# Minibinder variants against a DUF1905 domain-containing protein

The target was a DUF1905 domain-containing protein, or possibly one domain of it.

Target sequence: MNFEFDSEIKMLEGKMKWKVIYFPYSVQELFNTSGKIPVQISVDGHKFEHTLLPSKNGHYLVYNEFIRREVRKELGDQLHVVLTKCEEKREVTVPDNILQTLEDHQLLDQFLGQPDYIKREQLNHIELAKKDETKNNRILALMKKLKEK

Starting binder, 94 residues: SVEEADAEDPYNILDAALKAKIDKGGDEAKEAKETLKQFDAQVEELGRIDGSEAIEQLAQLFSKVSAEDIEAGAKKEKASAKARKTVVDYFTKQ

Modelled complex:
Amino acid sequence: MNFEFDSEIKMLEGKMKWKVIYFPYSVQELFNTSGKIPVQISVDGHKFEHTLLPSKNGHYLVYNEFIRREVRKELGDQLHVVLTKCEEKREVTVPDNILQTLEDHQLLDQFLGQPDYIKREQLNHIELAKKDETKNNRILALMKKLKEK
Amino acid sequence: SVEEADAEDPYNILDAALKAKIDKGGDEAKEAKETLKQFDAQVEELGRIDGSEAIEQLAQLFSKVSAEDIEAGAKKEKASAKARKTVVDYFTKQ
Repeated sequence: MNFEFDSEIKMLEGKMKWKVIYFPYSVQELFNTSGKIPVQISVDGHKFEHTLLPSKNGHYLVYNEFIRREVRKELGDQLHVVLTKCEEKREVTVPDNILQTLEDHQLLDQFLGQPDYIKREQLNHIELAKKDETKNNRILALMKKLKEK
Repeated sequence: SVEEADAEDPYNILDAALKAKIDKGGDEAKEAKETLKQFDAQVEELGRIDGSEAIEQLAQLFSKVSAEDIEAGAKKEKASAKARKTVVDYFTKQ
């Protein structure tokens, strides 16, 4: 089931100050839940995997750097969104170079043993590096953290 | 919904805990002010990388924030039991 809407990039009220895209429908009415909803989205024609997060002002999508790099829009701009609820739990995909590096250092099992949200955050942090040197330093930092526990 | 915690509640609890430490003054306030600057920067970075679920990554920053400080922040924010439990579970297992 696809949901299609236009939405303005807004800032969350409160401390976090994240840029977000509000979902203009009731998640409770559509999905019979009030929690986090895994989704596939298209934003101005660019495809992403994402999560609807609950808040007092409705569920929202974080307008993250992966989206911003593609659509090149700012706070207050309008986006065209197509959204589908995921029926399956998403698997964490480890890029081949990172997978090989962790395997070579005997750290892959420790990495895979972490909660999925931690694995995603660590991989996203590495992928958002603009320079190869920074990317490599972030991989080294991950390996150091895994060796410590 | 009444039963689900807002995604931002844990971050509001941690912010309130640091601000309470700042209000105490002295060396504790100076340390908390520096921690708050780093917290603000890391929360912003988490939003850039879609890190809404990864508050555990902040645990190192809060290594000098006690469970008592966290409880004070949760009380000040009138936090739900779920949000309070999330923060306590991640930040007292260090």

The site spanned loops, strands and helices. The target's loops presented the nonpolar Met16 and Trp18 and the positively charged Lys15, Lys36 and Lys56, while a helical stretch ran from Tyr117 to Leu128.

All structures and binding outcomes here were computed rather than measured. Each round edited the best binder so far, called the parent, and was compared with it.

## 1. Val43 to Met and Gly51 to Asn

For Val43 to Met with Gly51 to Asn, the model expected binding to fall. In the parent, Val43 in helix 2 rested against target Met16 and Trp18, with a backbone hydrogen bond to the latter, and loop residue Gly51 grazed the same tryptophan. The variant could not be placed reliably, so crowding near Trp18 was only a possible cause. The parent was kept.

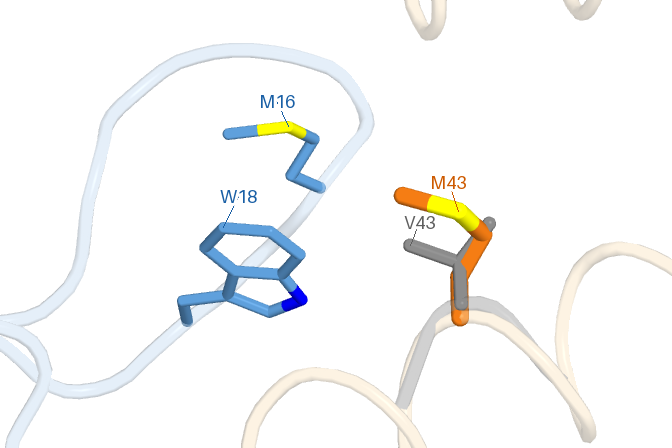
Val43 to Met, laid onto the parent's pose near target Met16 and Trp18, with the old side chain gray, the new one orange and target residues blue. These views use one predicted model apiece and draw its polar contacts as dashes; the description keeps to bonds found in a majority of the models.

## 2. Ala7 to Leu

The binder was altered by Ala7 to Leu, and its predicted grip tightened. Alanine, in helix 1, had only brushed target Pro54 and Tyr60. Leucine settled against target Met16 and Trp18, probably burying more of their nonpolar surface. Binder Ser52 also gained a backbone hydrogen bond to target Lys36. This variant became the parent.

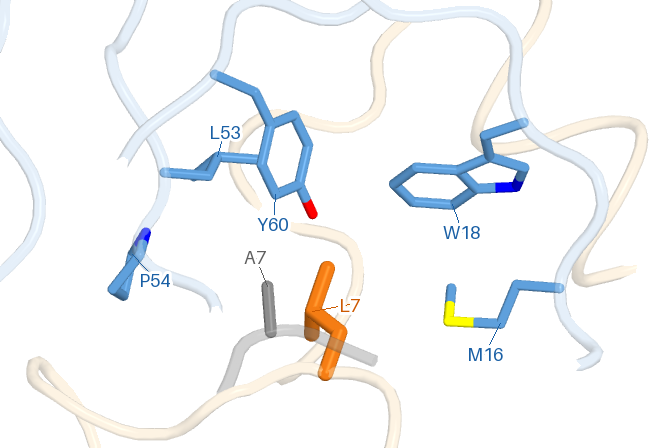
Ala7 to Leu, with target Met16, Trp18, Pro54 and Tyr60.

## 3. Asp50 to Tyr

The Asp50 to Tyr edit severely compromised predicted affinity. The loop aspartate had made glancing contact with target Val62, Asn64 and Asn124. No dependable pose emerged for the tyrosine variant, leaving open whether the ring was too bulky or the loop needed aspartate for its shape. The edit was dropped.

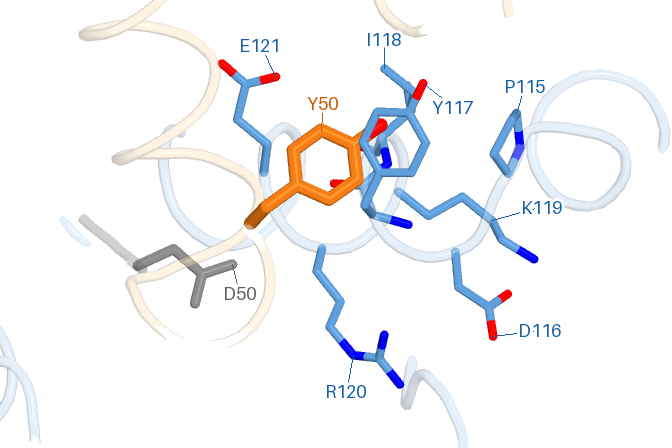
Asp50 to Tyr, laid onto the parent's pose, with target Pro115 through Glu121.

## 4. Asp50 to Gln

Asp50 to Gln, it seemed, left modelled affinity far lower. Glutamine lay against target Glu121 in place of aspartate's light contacts, while binder Glu4 and Glu8 lost their packing with target Ser34 and Met16, respectively. Both replacements at this position were larger and uncharged, suggesting that aspartate's size or charge mattered. The parent stayed.

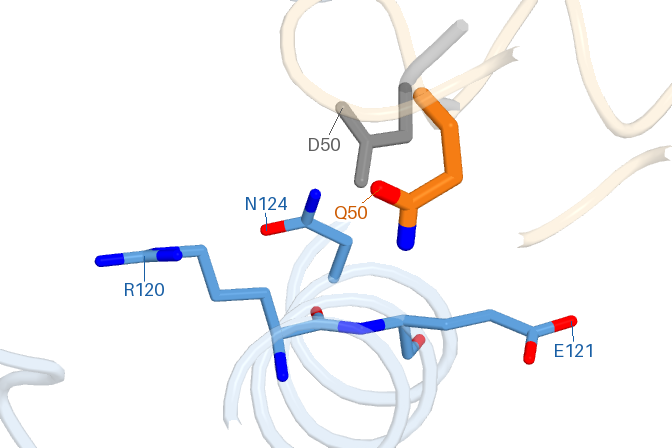
Asp50 to Gln, with target Arg120, Glu121 and Asn124.

## 5. Asn12 to Tyr

The prediction for Asn12 to Tyr was strongly affinity-reducing. Asparagine, in helix 1, had only skimmed target Lys15, and the variant had no trustworthy placement. So faint a contact did not explain so large a loss. Asn12 was retained.

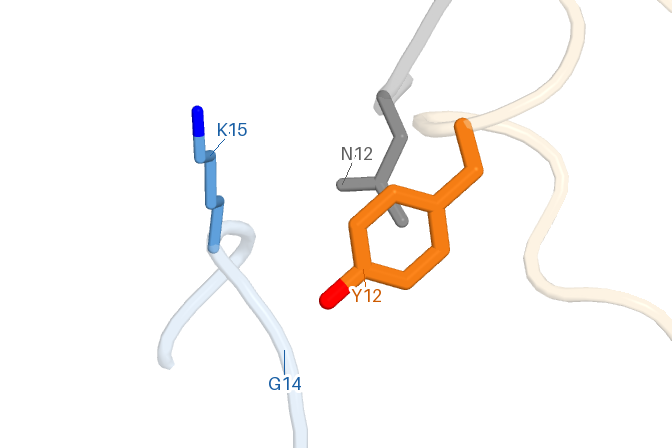
Asn12 to Tyr, with target Gly14 and Lys15.

## 6. Ala54 to Val and Glu56 to Asp

When Ala54 to Val and Glu56 to Asp were applied, binding was expected to weaken greatly. Both helix 3 positions kept their packing, 54 with target Trp18 and 56 with target Tyr117. However, the shorter aspartate lacked glutamate's salt bridge to target Lys36, and binder Glu4 lost its packing with target Ser34. Either reduced reach or valine's added bulk could have been responsible. Neither edit was kept.

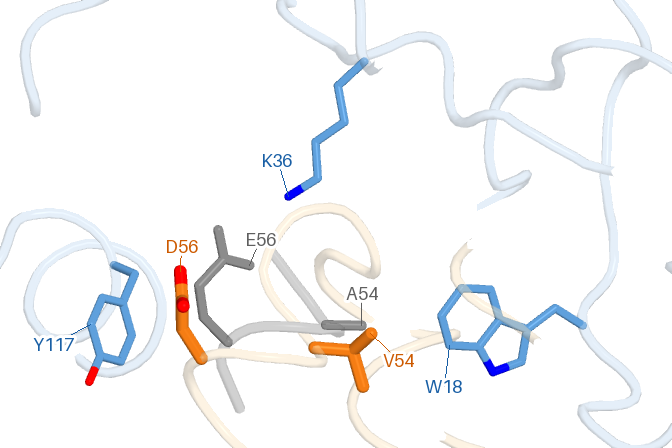
Ala54 to Val and Glu56 to Asp, with target Trp18, Lys36 and Tyr117.

## 7. Ser52 to Val

For Ser52 to Val, the model expected binding to drop. Both residues sat against target Thr51, but valine lost the backbone hydrogen bond to target Lys36, and binder Glu4 no longer nestled against target Ser34. The branched side chain may have shifted the loop's backbone in this parent, which was left unchanged.

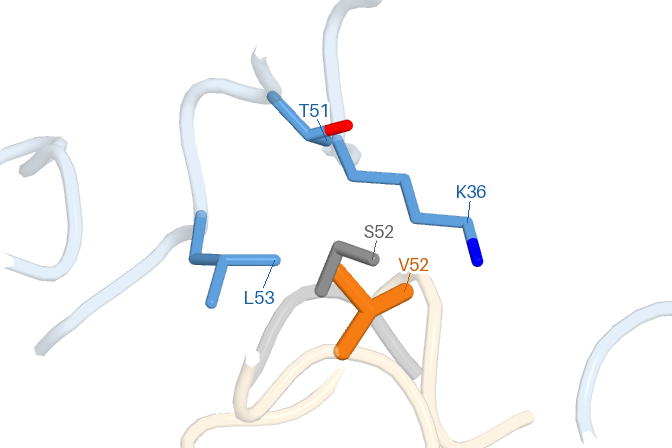
Ser52 to Val, with target Lys36, Thr51 and Leu53.

## 8. Glu4 to Leu and Asp6 to Thr

The binder was altered by Glu4 to Leu and Asp6 to Thr, which loosened its modelled grip. In the opening loop, Glu4 had hydrogen-bonded to target Ser34 and touched Gly35, whereas leucine found no lasting partner. Threonine lay against target Pro54 and Ser55 but gave up aspartate's salt bridge and hydrogen bond with target Lys56. These polar losses plausibly outweighed hydrogen bonds gained elsewhere, though other contacts were lost too. Both edits were discarded.

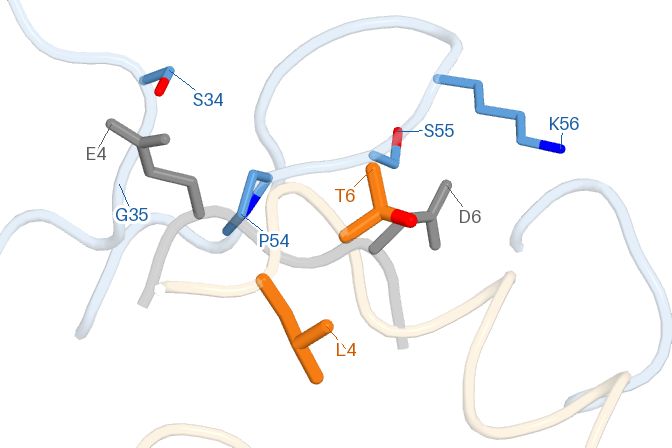
Glu4 to Leu and Asp6 to Thr, with target Ser34, Gly35 and Pro54 through Lys56.

## 9. Ile49 to Ser and Glu53 to Asp

Together, Ile49 to Ser and Glu53 to Asp boosted predicted affinity. Isoleucine, in the loop after helix 2, had only loosely met the target. Serine fitted against target Asn124 and made a backbone hydrogen bond to Asn64. Asp53 preserved glutamate's packing with target Tyr117 and salt bridge to Arg120.

Binder Glu45 also engaged target His125 and Leu128, although some contacts elsewhere lapsed. A smaller residue at 49 may have let this region seat better, but neither edit was tested alone. Both were carried forward.

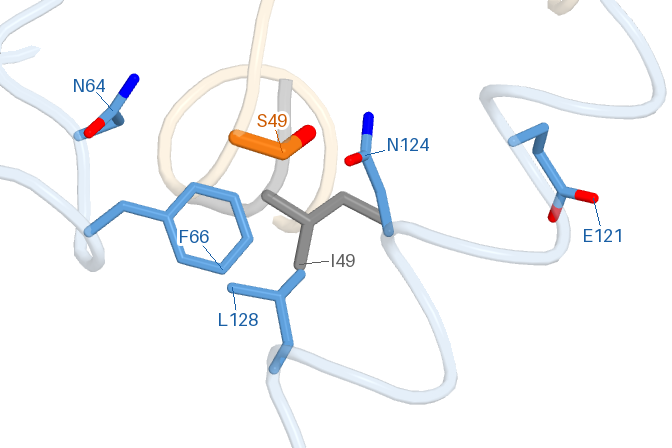
Ile49 to Ser, with target Asn64, Phe66, Glu121, Asn124 and Leu128.

## 10. Ala5 to Met

Ala5 to Met appeared to leave computed affinity higher. Old and new residues alike just grazed target Pro54 from the opening loop. Binder Glu4 regained packing with target Ser34, while binder Gln57 lost a hydrogen bond to the backbone of target Tyr117. The contacts offered no clear explanation. Met5 joined the parent.

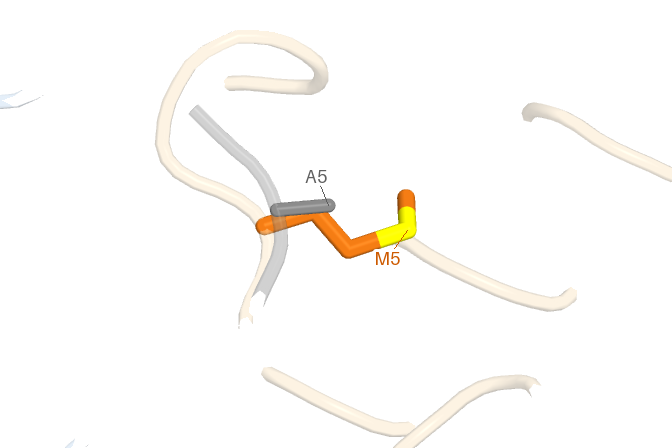
Ala5 to Met, with no target residue near enough to be drawn.

## 11. Ser52 to Val and Gln57 to Val

The prediction for Ser52 to Val with Gln57 to Val was affinity-enhancing. This time Val52 kept both the backbone hydrogen bond to target Lys36 and the contact with Thr51. In helix 3, Gln57 had leaned on target Glu121, whereas Val57 merely brushed Tyr117. Binder Gln42 now hydrogen-bonded to target Glu121, and binder Glu8 traded packing with target Gly14 and Met16 for a salt bridge to Lys56.

The contrast with round 7 suggested that Val52's effect depended on its companion edit or on the intervening changes. Both valines were kept.

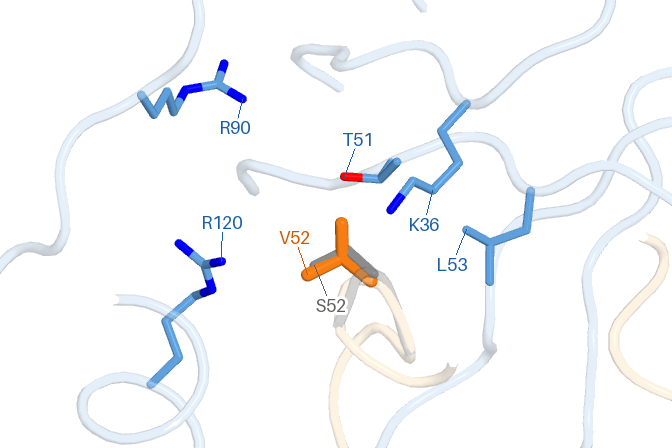
Ser52 to Val, with target Lys36, Thr51, Leu53, Arg90 and Arg120.

## 12. Glu8 to Arg and Glu56 to Asp

When Glu8 to Arg and Glu56 to Asp were applied, binding was expected to persist about unchanged. Arginine, in helix 1, gave up the salt bridge to target Lys56 but reached Leu12 and Met16 and hydrogen-bonded to Asn57 and the Glu13 backbone, perhaps an even trade. Position 56 stayed against target Tyr117 and, unlike in round 6, had no salt bridge to lose. The parent was retained.

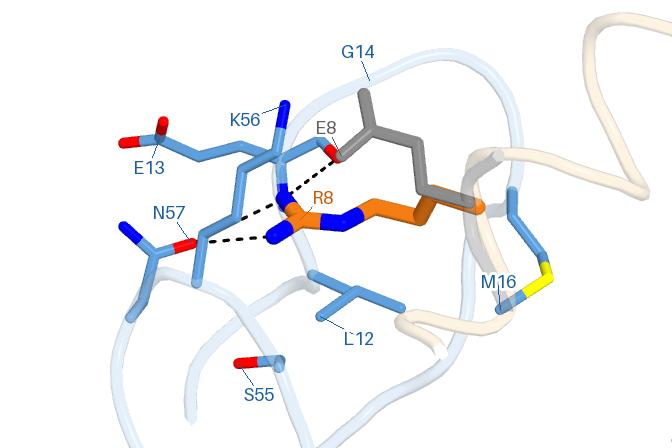
Glu8 to Arg, with target Leu12, Glu13, Met16, Lys56 and Asn57.

## 13. Asp6 to Gly and Val43 to Ile

For Asp6 to Gly with Val43 to Ile, the model expected binding to decline. Isoleucine reproduced valine's contacts with target Trp18, but glycine lost the salt bridge and hydrogen bond with target Lys56. Binder Gln60 also parted from target Tyr117. The missing aspartate seemed the likelier cause, though the pairing left this unproven. Neither edit was adopted.

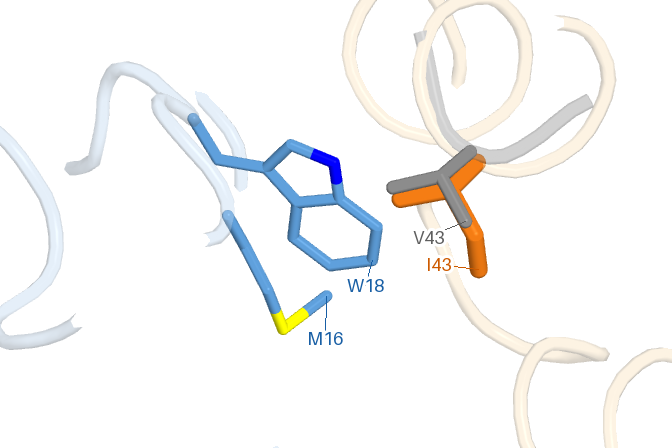
Val43 to Ile, with target Met16 and Trp18.

## 14. Glu8 to Gly and Glu45 to Phe

The binder was altered by Glu8 to Gly and Glu45 to Phe, and its predicted grip stayed much as it was. Glycine lost the salt bridge to target Lys56. Phenylalanine, in helix 2, gave up a hydrogen bond to target His125 but extended its packing from His125 and Leu128 to include Glu121 and Asn124. Broader coverage may have offset the polar losses. The parent stood.

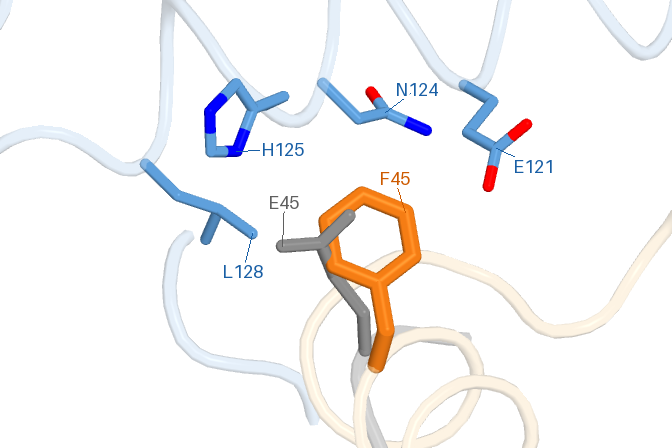
Glu45 to Phe, with target Glu121, Asn124, His125 and Leu128.

## 15. Tyr11 to Phe

The Tyr11 to Phe edit compromised modelled affinity. The helix 1 ring still met target Lys15 and Met16 and now reached Trp18, while other binder residues gained contacts with Lys15. In helix 2, however, Val43 lost its packing with target Trp18, and Gln42 and Glu45 lost hydrogen bonds to target Glu121 and His125. Removing the hydroxyl may have shifted the binder at that helix's expense. Tyr11 was kept.

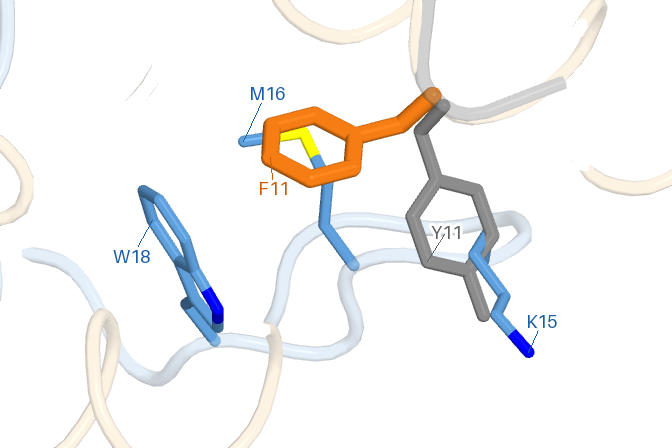
Tyr11 to Phe, with target Lys15, Met16 and Trp18.

## 16. Asp6 to Tyr and Ser49 to Tyr

Asp6 to Tyr with Ser49 to Tyr, it seemed, left predicted affinity much lower. Tyr6 lay along target Pro54 through Lys56, but that lysine lost its salt bridges to binder positions 6 and 8. Tyr49 kept serine's contacts and added target Leu128. Extra packing apparently could not replace charge pairing, although bulk at 49 may also have hurt. Both edits were dropped.

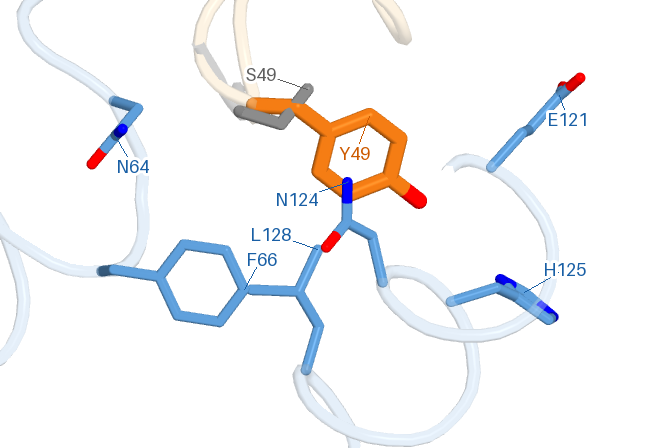
Ser49 to Tyr, with target Asn64, Phe66, Asn124 and Leu128.

## The best design and what the predictions favored

The best design came from round 11 and was predicted to bind far better than the start, with a confidently modelled interface. It carried Ala5 to Met, Ala7 to Leu, Ile49 to Ser, Ser52 to Val, Glu53 to Asp and Gln57 to Val.

Final sequence: SVEEMDLEDPYNILDAALKAKIDKGGDEAKEAKETLKQFDAQVEELGRSDGVDAIEVLAQLFSKVSAEDIEAGAKKEKASAKARKTVVDYFTKQ

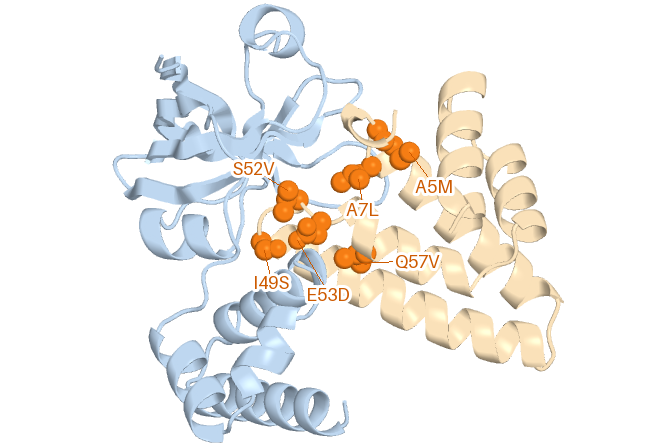
The final complex, with the target pale blue, the binder pale orange and side chains that differ from the start as orange spheres.

The predictions favored nonpolar cover for target Met16 and Trp18, supplied by binder Leu7, Tyr11, Val43 and Leu46. Leucine at 7 helped on its own, as did methionine at 5 for less evident reasons. Acidic residues faced the target's positive charges: binder Asp6, Glu8 and Asp9 at Lys56, Asp15 at Lys15, and Asp53 at Arg120. Every variant lacking Asp6 fared worse, whereas Glu8 appeared replaceable, though both were changed only in paired edits.

Along the target's helical stretch, binder Gln42, Glu45 and Gln60 supplied hydrogen bonds, with phenylalanine at 45 tolerated in one pairing. The binder's central loop did best with compact residues, Ser49 and Val52 making backbone hydrogen bonds to target Asn64 and Lys36, although Val52 depended on context.

The predictions argued against replacing Asp50 with larger neutral residues, placing tyrosine at 12 or removing Tyr11's hydroxyl. Paired edits that added bulk at binder positions 43, 51 or 54, near target Trp18, also fared poorly. Light contact with the target did not mean that a position was free to change.